# Nanobody variants against the H15 domain of histone H1C

The surface this nanobody covered was mostly helical, with an exposed phenylalanine beside a glutamate on one side, a lysine-rich stretch on the other, and proline-bearing loops at the edges. It belonged to the H15 domain of histone H1C from Chironomus tentans. All the structures and binding outcomes here were computed, and none was measured.

Target sequence: THPPVSEMVFNAVKTLKERGGSSLQAIKKFLIAQYKVDVDKLDTFIKKYLKSAVEKGQLLQTKGKGALGSFKLPA

Starting nanobody: EVQLVESGGGLVQPGGSLTLSCAASGFTFSIYWMAWYRQAPGKKRELVAGITVSGSEVYADSVKGRFTISRDNAKNSVYLQMNSLRAEDTAVYYCAAFLFDDDSGREYDYWGQGTLVTVSS

Computed backbone of the complex, before any changes:
């Protein structure tokens, strides 16, 4: 089993700490490596969580809109 | 039936400290992301601090290094330790709880009624 998608994605962004933010593809690569999950099957939930997290201020979107682009922590 | 009840707000001098508490009931606290938001008059509500189910923390840039969020799942409570308070920290502070359901994609969002923090001489 794996943690909830929200936890995995948040931890990916926090751990990667990429200066311009982490792209959806970088996040997916991290999830595969760290959690051994099928990111293609989770794709819809990953994207929905990213959109929700940006709306709630949990993540900042540095490029693009919706689930496209790059994501980082607020500070 | 869901309740988030904030406490600990009040009047404090600049440079002072205050601890906010939020007692939760009516939902399974341990599986929710918990957060503090604030809203000053004439401004949009903004995230102050959040803490995930696993204990990972996030802070707004304006409070990083001064505020600390924590949670106690045994007491269904989340806390905000506020140090080195400034006039610009004056706001109503809200406790919030969020769940993103992996199975359905549904989101559950709950908010408290807020507690006022005034930082003034």
């Amino acid at each position: 089993t794996h943690p909830p998608v929200s936890e995995m994605v948040f931890n990916a962004v926090k751990t990667l700490k990429e200066r311009g933010g982490s792209s959806l593809q970088a996040i997916k690569k991290f999830l595969i490596a760290q959690y051994k999950v099928d990111v293609d099957k989770l794709d819809t939930f990953i994207k929905k969580y990213l959109k929700s997290a940006v709306e709630k201020g949990q993540l900042l979107q540095t490029k693009g809109k919706g689930a496209l682009g790059s994501f980082k922590l607020p500070a | 039936e869901v309740q988030l009840v904030e406490s600990g707000g009040g009047l404090v001098q600049p440079g002072g400290s205050l601890t906010l508490s939020c007692a939760a009931s009516g939902f399974t606290f341990s599986i929710y992301w918990m957060a503090w938001y604030r809203q000053a008059p004439g401004k949009k509500r903004e995230l102050v601090a959040g803490i995930t189910v696993s204990g990972s923390e996030v802070y707004a840039d304006s409070v990083k290094g001064r505020f600390t969020i924590s949670r106690d799942n045994a007491k269904n409570s989340v806390y905000l330790q506020m140090n080195s308070l400034r006039a610009e920290d004056t706001a109503v502070y809200y406790c919030a709880a969020f769940l993103f359901d992996d199975d359905s994609g549904r989101e559950y969002d709950y908010w408290g009624q807020g507690t006022l923090v005034t930082v003034s001489s």

Numbering runs sequentially along each chain and follows no antibody scheme. At the start, the binder's CDR2 loop lay against target E7, F10, N11 and K14, while W33 in CDR1 touched target F10 and Q58. CDR3 reached from target P4 and V5 to the helix carrying F45, K48, Y49, S52 and K56. Each trial was compared with the best variant so far, the working design.

Trial 1. We begin with T52V/F98W. Binder T52 in CDR2 had rested on target F10, and F98 in CDR3 on target K56. Predicted affinity turned out higher, and both mutations entered the working design. The valine stayed on F10, while the tryptophan spread across target Y49, S52, A53 and K56. The larger ring may have offset the hydrogen bonds that CDR2 lost to target E7, though neither mutation was tested alone.

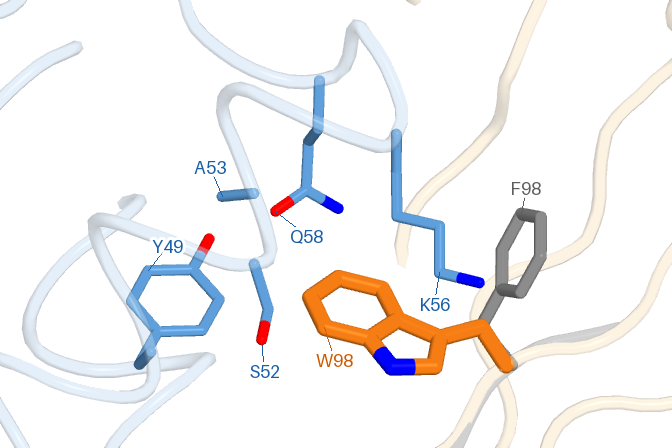
F98W beside target Y49, S52, A53 and K56, with the old side chain gray, the new one orange and the target's residues blue. Dashes in these pictures mark polar contacts in a single prediction; the text goes by what most predictions agree on, which may be fewer bonds.

Trial 2. S56L/W98F replaced a CDR2 serine that touched target F10 and hydrogen-bonded to K14, along with the tryptophan spanning target Y49 to K56. This form was predicted to grip less tightly and was set aside. The leucine met target F10, N11 and K14 without the hydrogen bond, and the phenylalanine reached only K56. Either loss could have mattered in this setting.

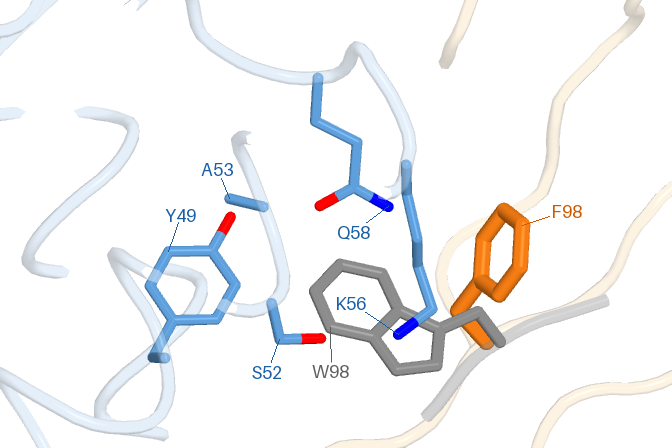
W98F with target Y49, S52, A53 and K56.

Trial 3. Next came V52T/V53I/W98F. Binder V52 had touched target F10, its neighbour V53 had no steady partner, and W98 lay along the helix bearing target K56. Grafting these onto the working design improved its modelled grip, and all three were kept. The isoleucine reached target P4 and E7, and both its backbone and binder S54 hydrogen-bonded to E7. With positions 52 and 98 restored, only V53I distinguished this design from the start, suggesting that the longer hydrophobic side chain usefully filled a gap.

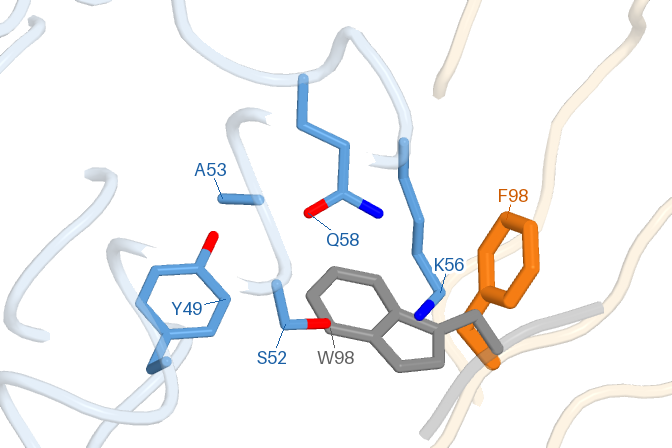
W98F against target Y49, S52, K56 and Q58.

Trial 4. W33T/E57T changed the CDR1 tryptophan lying on target F10 and Q58, and a CDR2 glutamate that grazed target K14. Under this pair, predicted binding was worse. Binder T57 made a backbone hydrogen bond to K14, but T33 only brushed Q58. A small threonine probably could not cover the surface that the broad ring had.

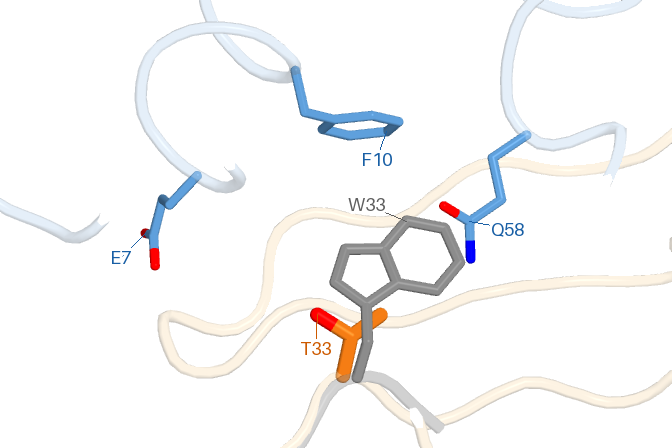
W33T with target E7, F10 and Q58.

Trial 5. In S54N/F98W, the CDR2 serine had hydrogen-bonded to target E7, and the phenylalanine had leaned on target K56. Computed affinity came out about the same, so the working design stood. The asparagine kept the bond to E7, and the tryptophan again covered more of the helix. However, binder W33 lost target F10 and binder I53 lost target P4, so gains and losses may have cancelled.

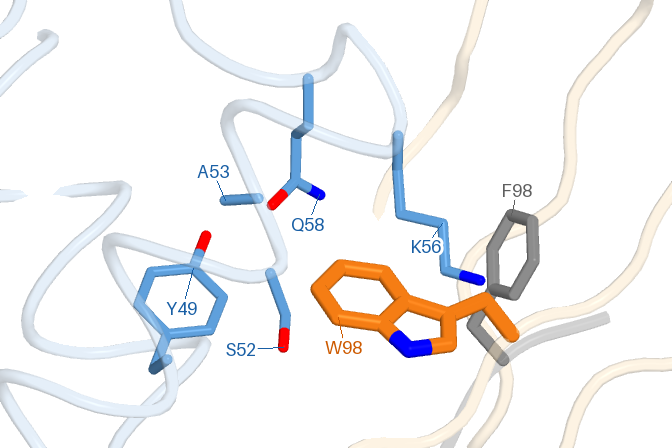
F98W with target Y49, S52, A53 and K56.

Trial 6. W33Q/I53V/D103Y involved all three binding loops. Binder W33 had covered target F10 and Q58, I53 had met target P4 and E7, and D103 had skimmed target F45. The resulting binder was expected to hold less tightly. The glutamine made only glancing contacts, the valine kept just a backbone bond to E7, and the tyrosine still hardly reached F45. Reduced packing at positions 33 and 53 was a plausible cause.

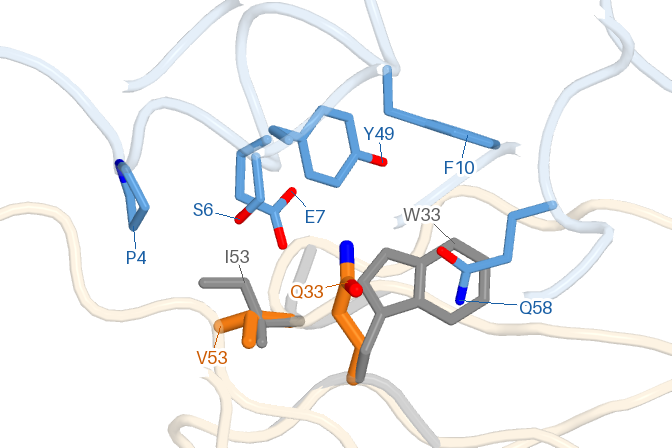
W33Q and I53V with target P4, E7, F10 and Q58.

Trial 7. I53V/E107D shortened two side chains, the isoleucine on target P4 and E7, and a CDR3 glutamate that hydrogen-bonded to target S52 and formed a salt bridge with K56. Adding these mutations greatly loosened the predicted grip. The valine scarcely reached E7, yet the aspartate retained both polar interactions. Shorter reach may have hurt at either site, but the contacts did not explain so large a drop.

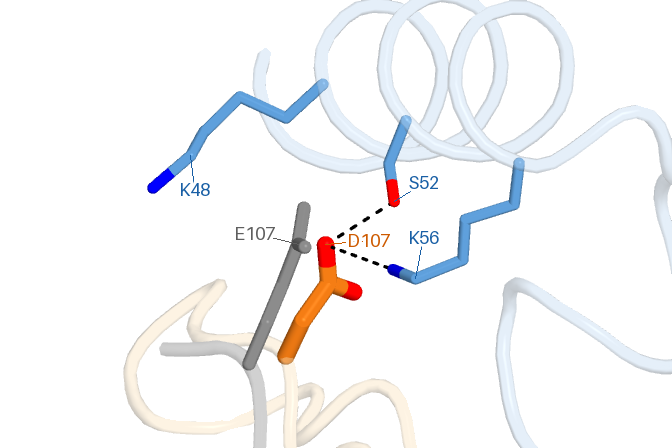
E107D with target K48, S52 and K56.

Trial 8. I53V/S54L altered the same isoleucine on target P4 and E7, together with the serine hydrogen-bonded to E7. Modelled binding was worse. The leucine lay against target P3 and E7, and both new residues bonded to E7 through their backbones. That apparently did not make up for losing the isoleucine's packing, the serine's hydroxyl, or both.

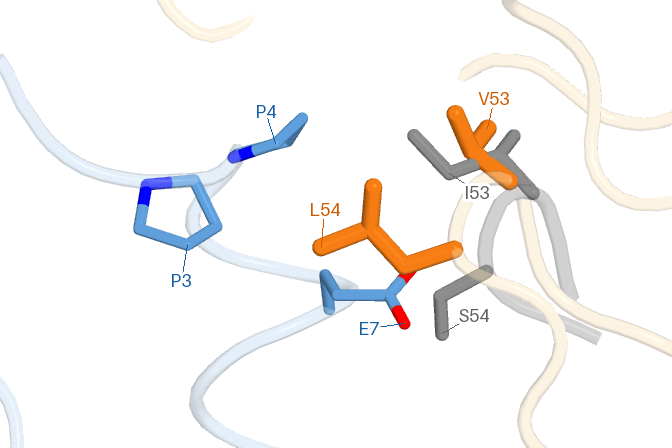
I53V and S54L with target P3, P4 and E7.

Trial 9. W33E/E107T exchanged the ring on target F10 and Q58, and the glutamate that engaged target S52 and K56. Predicted affinity turned out far lower. The binder could not be placed reliably, so there were no new contacts to interpret. On chemical grounds, a charge would be a poor substitute for an aromatic surface, and threonine could not form a salt bridge.

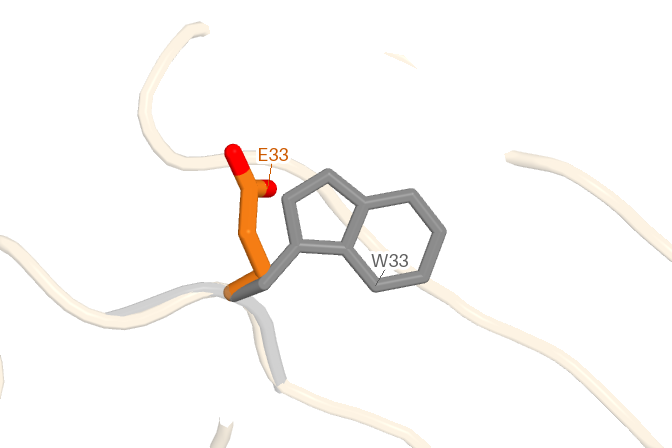
W33E, with the old binder laid onto the new pose and no target residue near enough to draw.

Trial 10. S56L/E57T took us back to CDR2, where the serine touched target F10 and the glutamate lay just within reach of target K14. This form was predicted to grip more tightly and became the working design. The leucine covered target F10 and N11, and the threonine's backbone bonded to K14, although binder I53 let go of target E7. Leucine plausibly suited the aromatic surface, but it had also been part of the losing pair in trial 2, so the benefit may have depended on its neighbours or come from E57T.

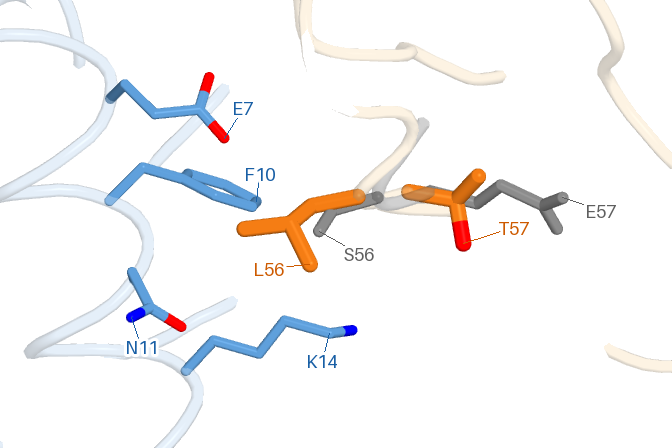
S56L and E57T with target F10, N11 and K14.

Trial 11. I53T/T57E replaced the isoleucine, now resting on target P4 alone, and the threonine whose backbone bonded to target K14. Grafting them in sharply weakened the computed grip. Binder T53 hydrogen-bonded to target E7 but left P4, while E57 kept the backbone bond to K14. Extra hydrogen bonds may have been poor payment for hydrophobic contact, though the glutamate could have shared the blame.

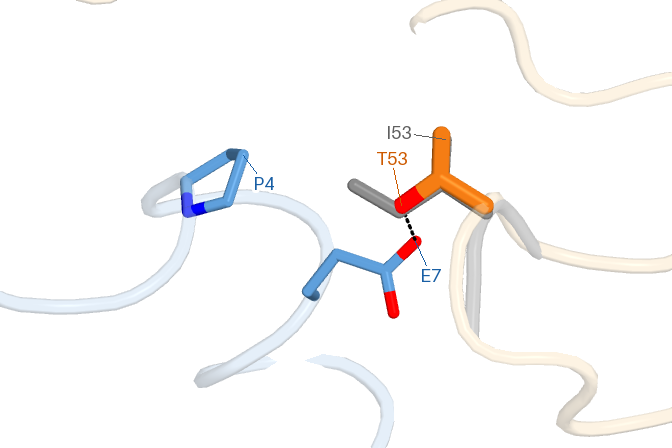
I53T with target P4 and E7.

Trial 12. L56Y/T57E/V58T changed a run of CDR2. The leucine had touched target F10 and N11, the threonine's backbone target K14, and the valine target F10 and P74. Predicted binding was far worse. The tyrosine reached target F10, K14 and L73, but the glutamate had no steady contact, and binder T58 only grazed F10. Binder T52 and S54 also lost their bonds to target E7, suggesting that the loop had been unseated.

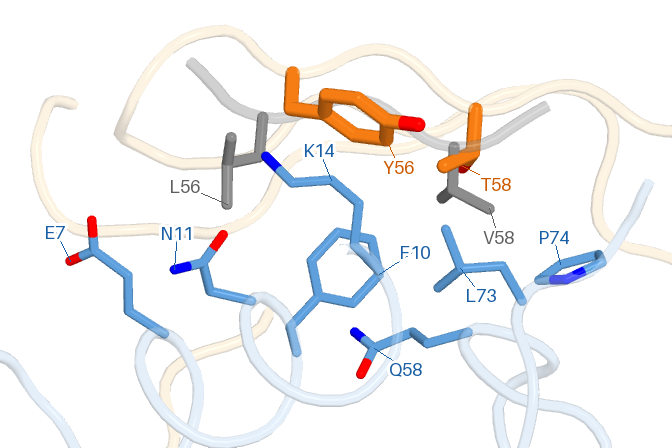
L56Y and V58T with target F10, K14, L73 and P74.

Trial 13. L56Y/V58T left binder T57 in place, changing only the leucine on target F10 and N11 and the valine on target F10 and P74. Computed affinity again turned out far lower, so the drop did not require T57E. The tyrosine found the same partners as before, binder T58 touched F10 without P74, and T57 lost its bond to target K14. Too much bulk at position 56, polarity at 58, or both could have been responsible.

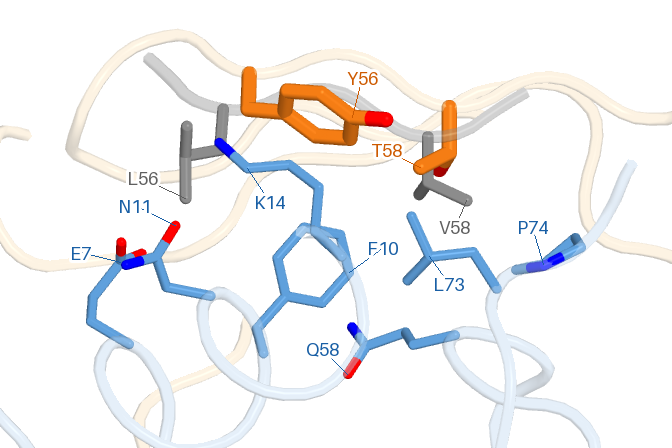
L56Y and V58T beside target F10, N11, K14 and P74.

Trial 14. In T52S/F98D/E107I, the threonine had bonded to target E7 and touched F10, the phenylalanine had rested on target K56, and the glutamate had engaged target S52 and K56. This variant was expected to grip less tightly. The serine kept only the E7 bond, and the isoleucine made faint contacts. The aspartate formed its own salt bridge with K56 and bonded to target Q58, which perhaps compensated in part.

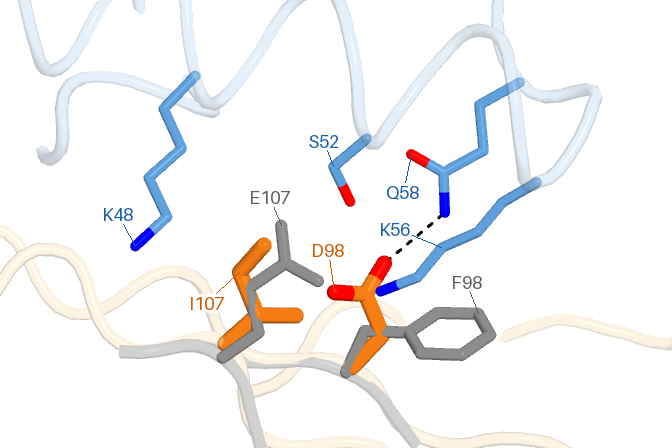
F98D and E107I with target K48, S52, K56 and Q58.

Trial 15. T52Y/T57I swapped two threonines, the first in contact with target E7 and F10, the second bonded through its backbone to target K14. Together they loosened the modelled grip by a wide margin. The tyrosine lay on E7 and F10 without the hydrogen bond, and the isoleucine hardly met K14. Binder L56 came off F10 and V58 off target P74, as if the large ring had crowded its neighbours.

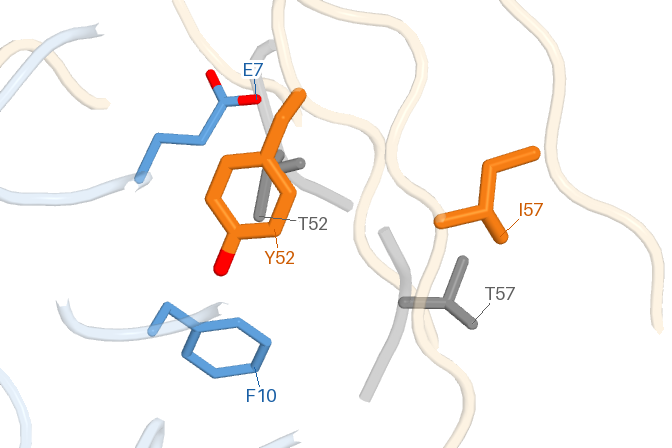
T52Y and T57I with target E7 and F10.

Trial 16. W33R/S54R/E107S replaced the tryptophan on target F10 and Q58, the serine bonded to target E7, and the glutamate paired with target S52 and K56. Under these mutations, predicted binding was far worse, and no dependable arrangement of the complex emerged. Adding positive charges while removing a negative one probably suited this lysine-rich target badly, on top of losing the aromatic ring.

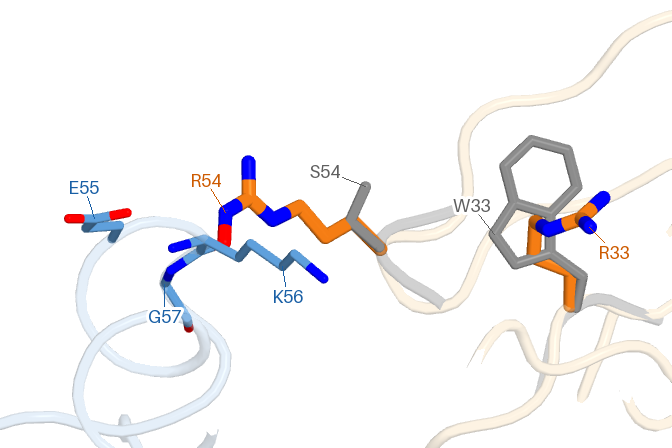
W33R and S54R with target E55, K56 and G57, the old binder laid onto the new pose.

Trial 17. F98D/D102E lay within CDR3. The phenylalanine had touched target K56, while the aspartate had sat against target P4 and V5, bonding to the backbone of V5. Predicted affinity came out far lower. Binder D98 formed a salt bridge with K56, and E102 kept the V5 bond but traded P4 for target F45, which binder F100 no longer covered. The longer acid may have displaced F100, and another charge near K56 may have been worth less than the ring it replaced.

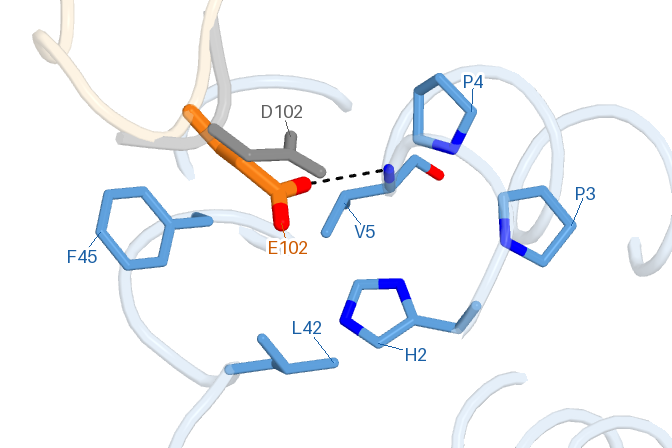
D102E with target P4, V5 and F45.

The best design overall was the working design from trial 10, which differed from the start by V53I/S56L/E57T. It was predicted to bind far better than the start, with moderate confidence in the modelled interface.

Final sequence: EVQLVESGGGLVQPGGSLTLSCAASGFTFSIYWMAWYRQAPGKKRELVAGITISGLTVYADSVKGRFTISRDNAKNSVYLQMNSLRAEDTAVYYCAAFLFDDDSGREYDYWGQGTLVTVSS

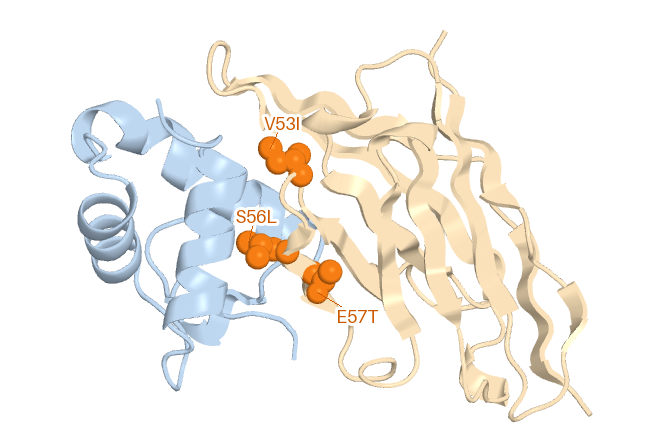
The whole final complex, with the target pale blue, the binder pale orange and the side chains that differ from the start as orange spheres.

So what did this target want? Around target F10, the predictions favored a hydrophobic cover made from binder W33, L56 and V58, with compact threonines at 52 and 57. They favored isoleucine at 53 against target P4, the only retained mutation whose benefit could be isolated, and a small hydrogen-bond donor at 54 facing target E7. Along the lysine-rich helix, they favored an aromatic ring at 98 and glutamate at 107. Binder F100, D109 and the framework residues Y37 and D61 also contributed contacts but were never varied, and D102 held the backbone of target V5.

The warnings are less sharp, because mutations came in groups. The predictions went against every variant that replaced W33, I53 or E107, and against those with tyrosine at 52 or 56, threonine at 58, aspartate at 98 or glutamate at 102. On the whole, they favored close-fitting hydrophobic side chains near target P4 and F10, with the existing acidic partners of target K56 left in place.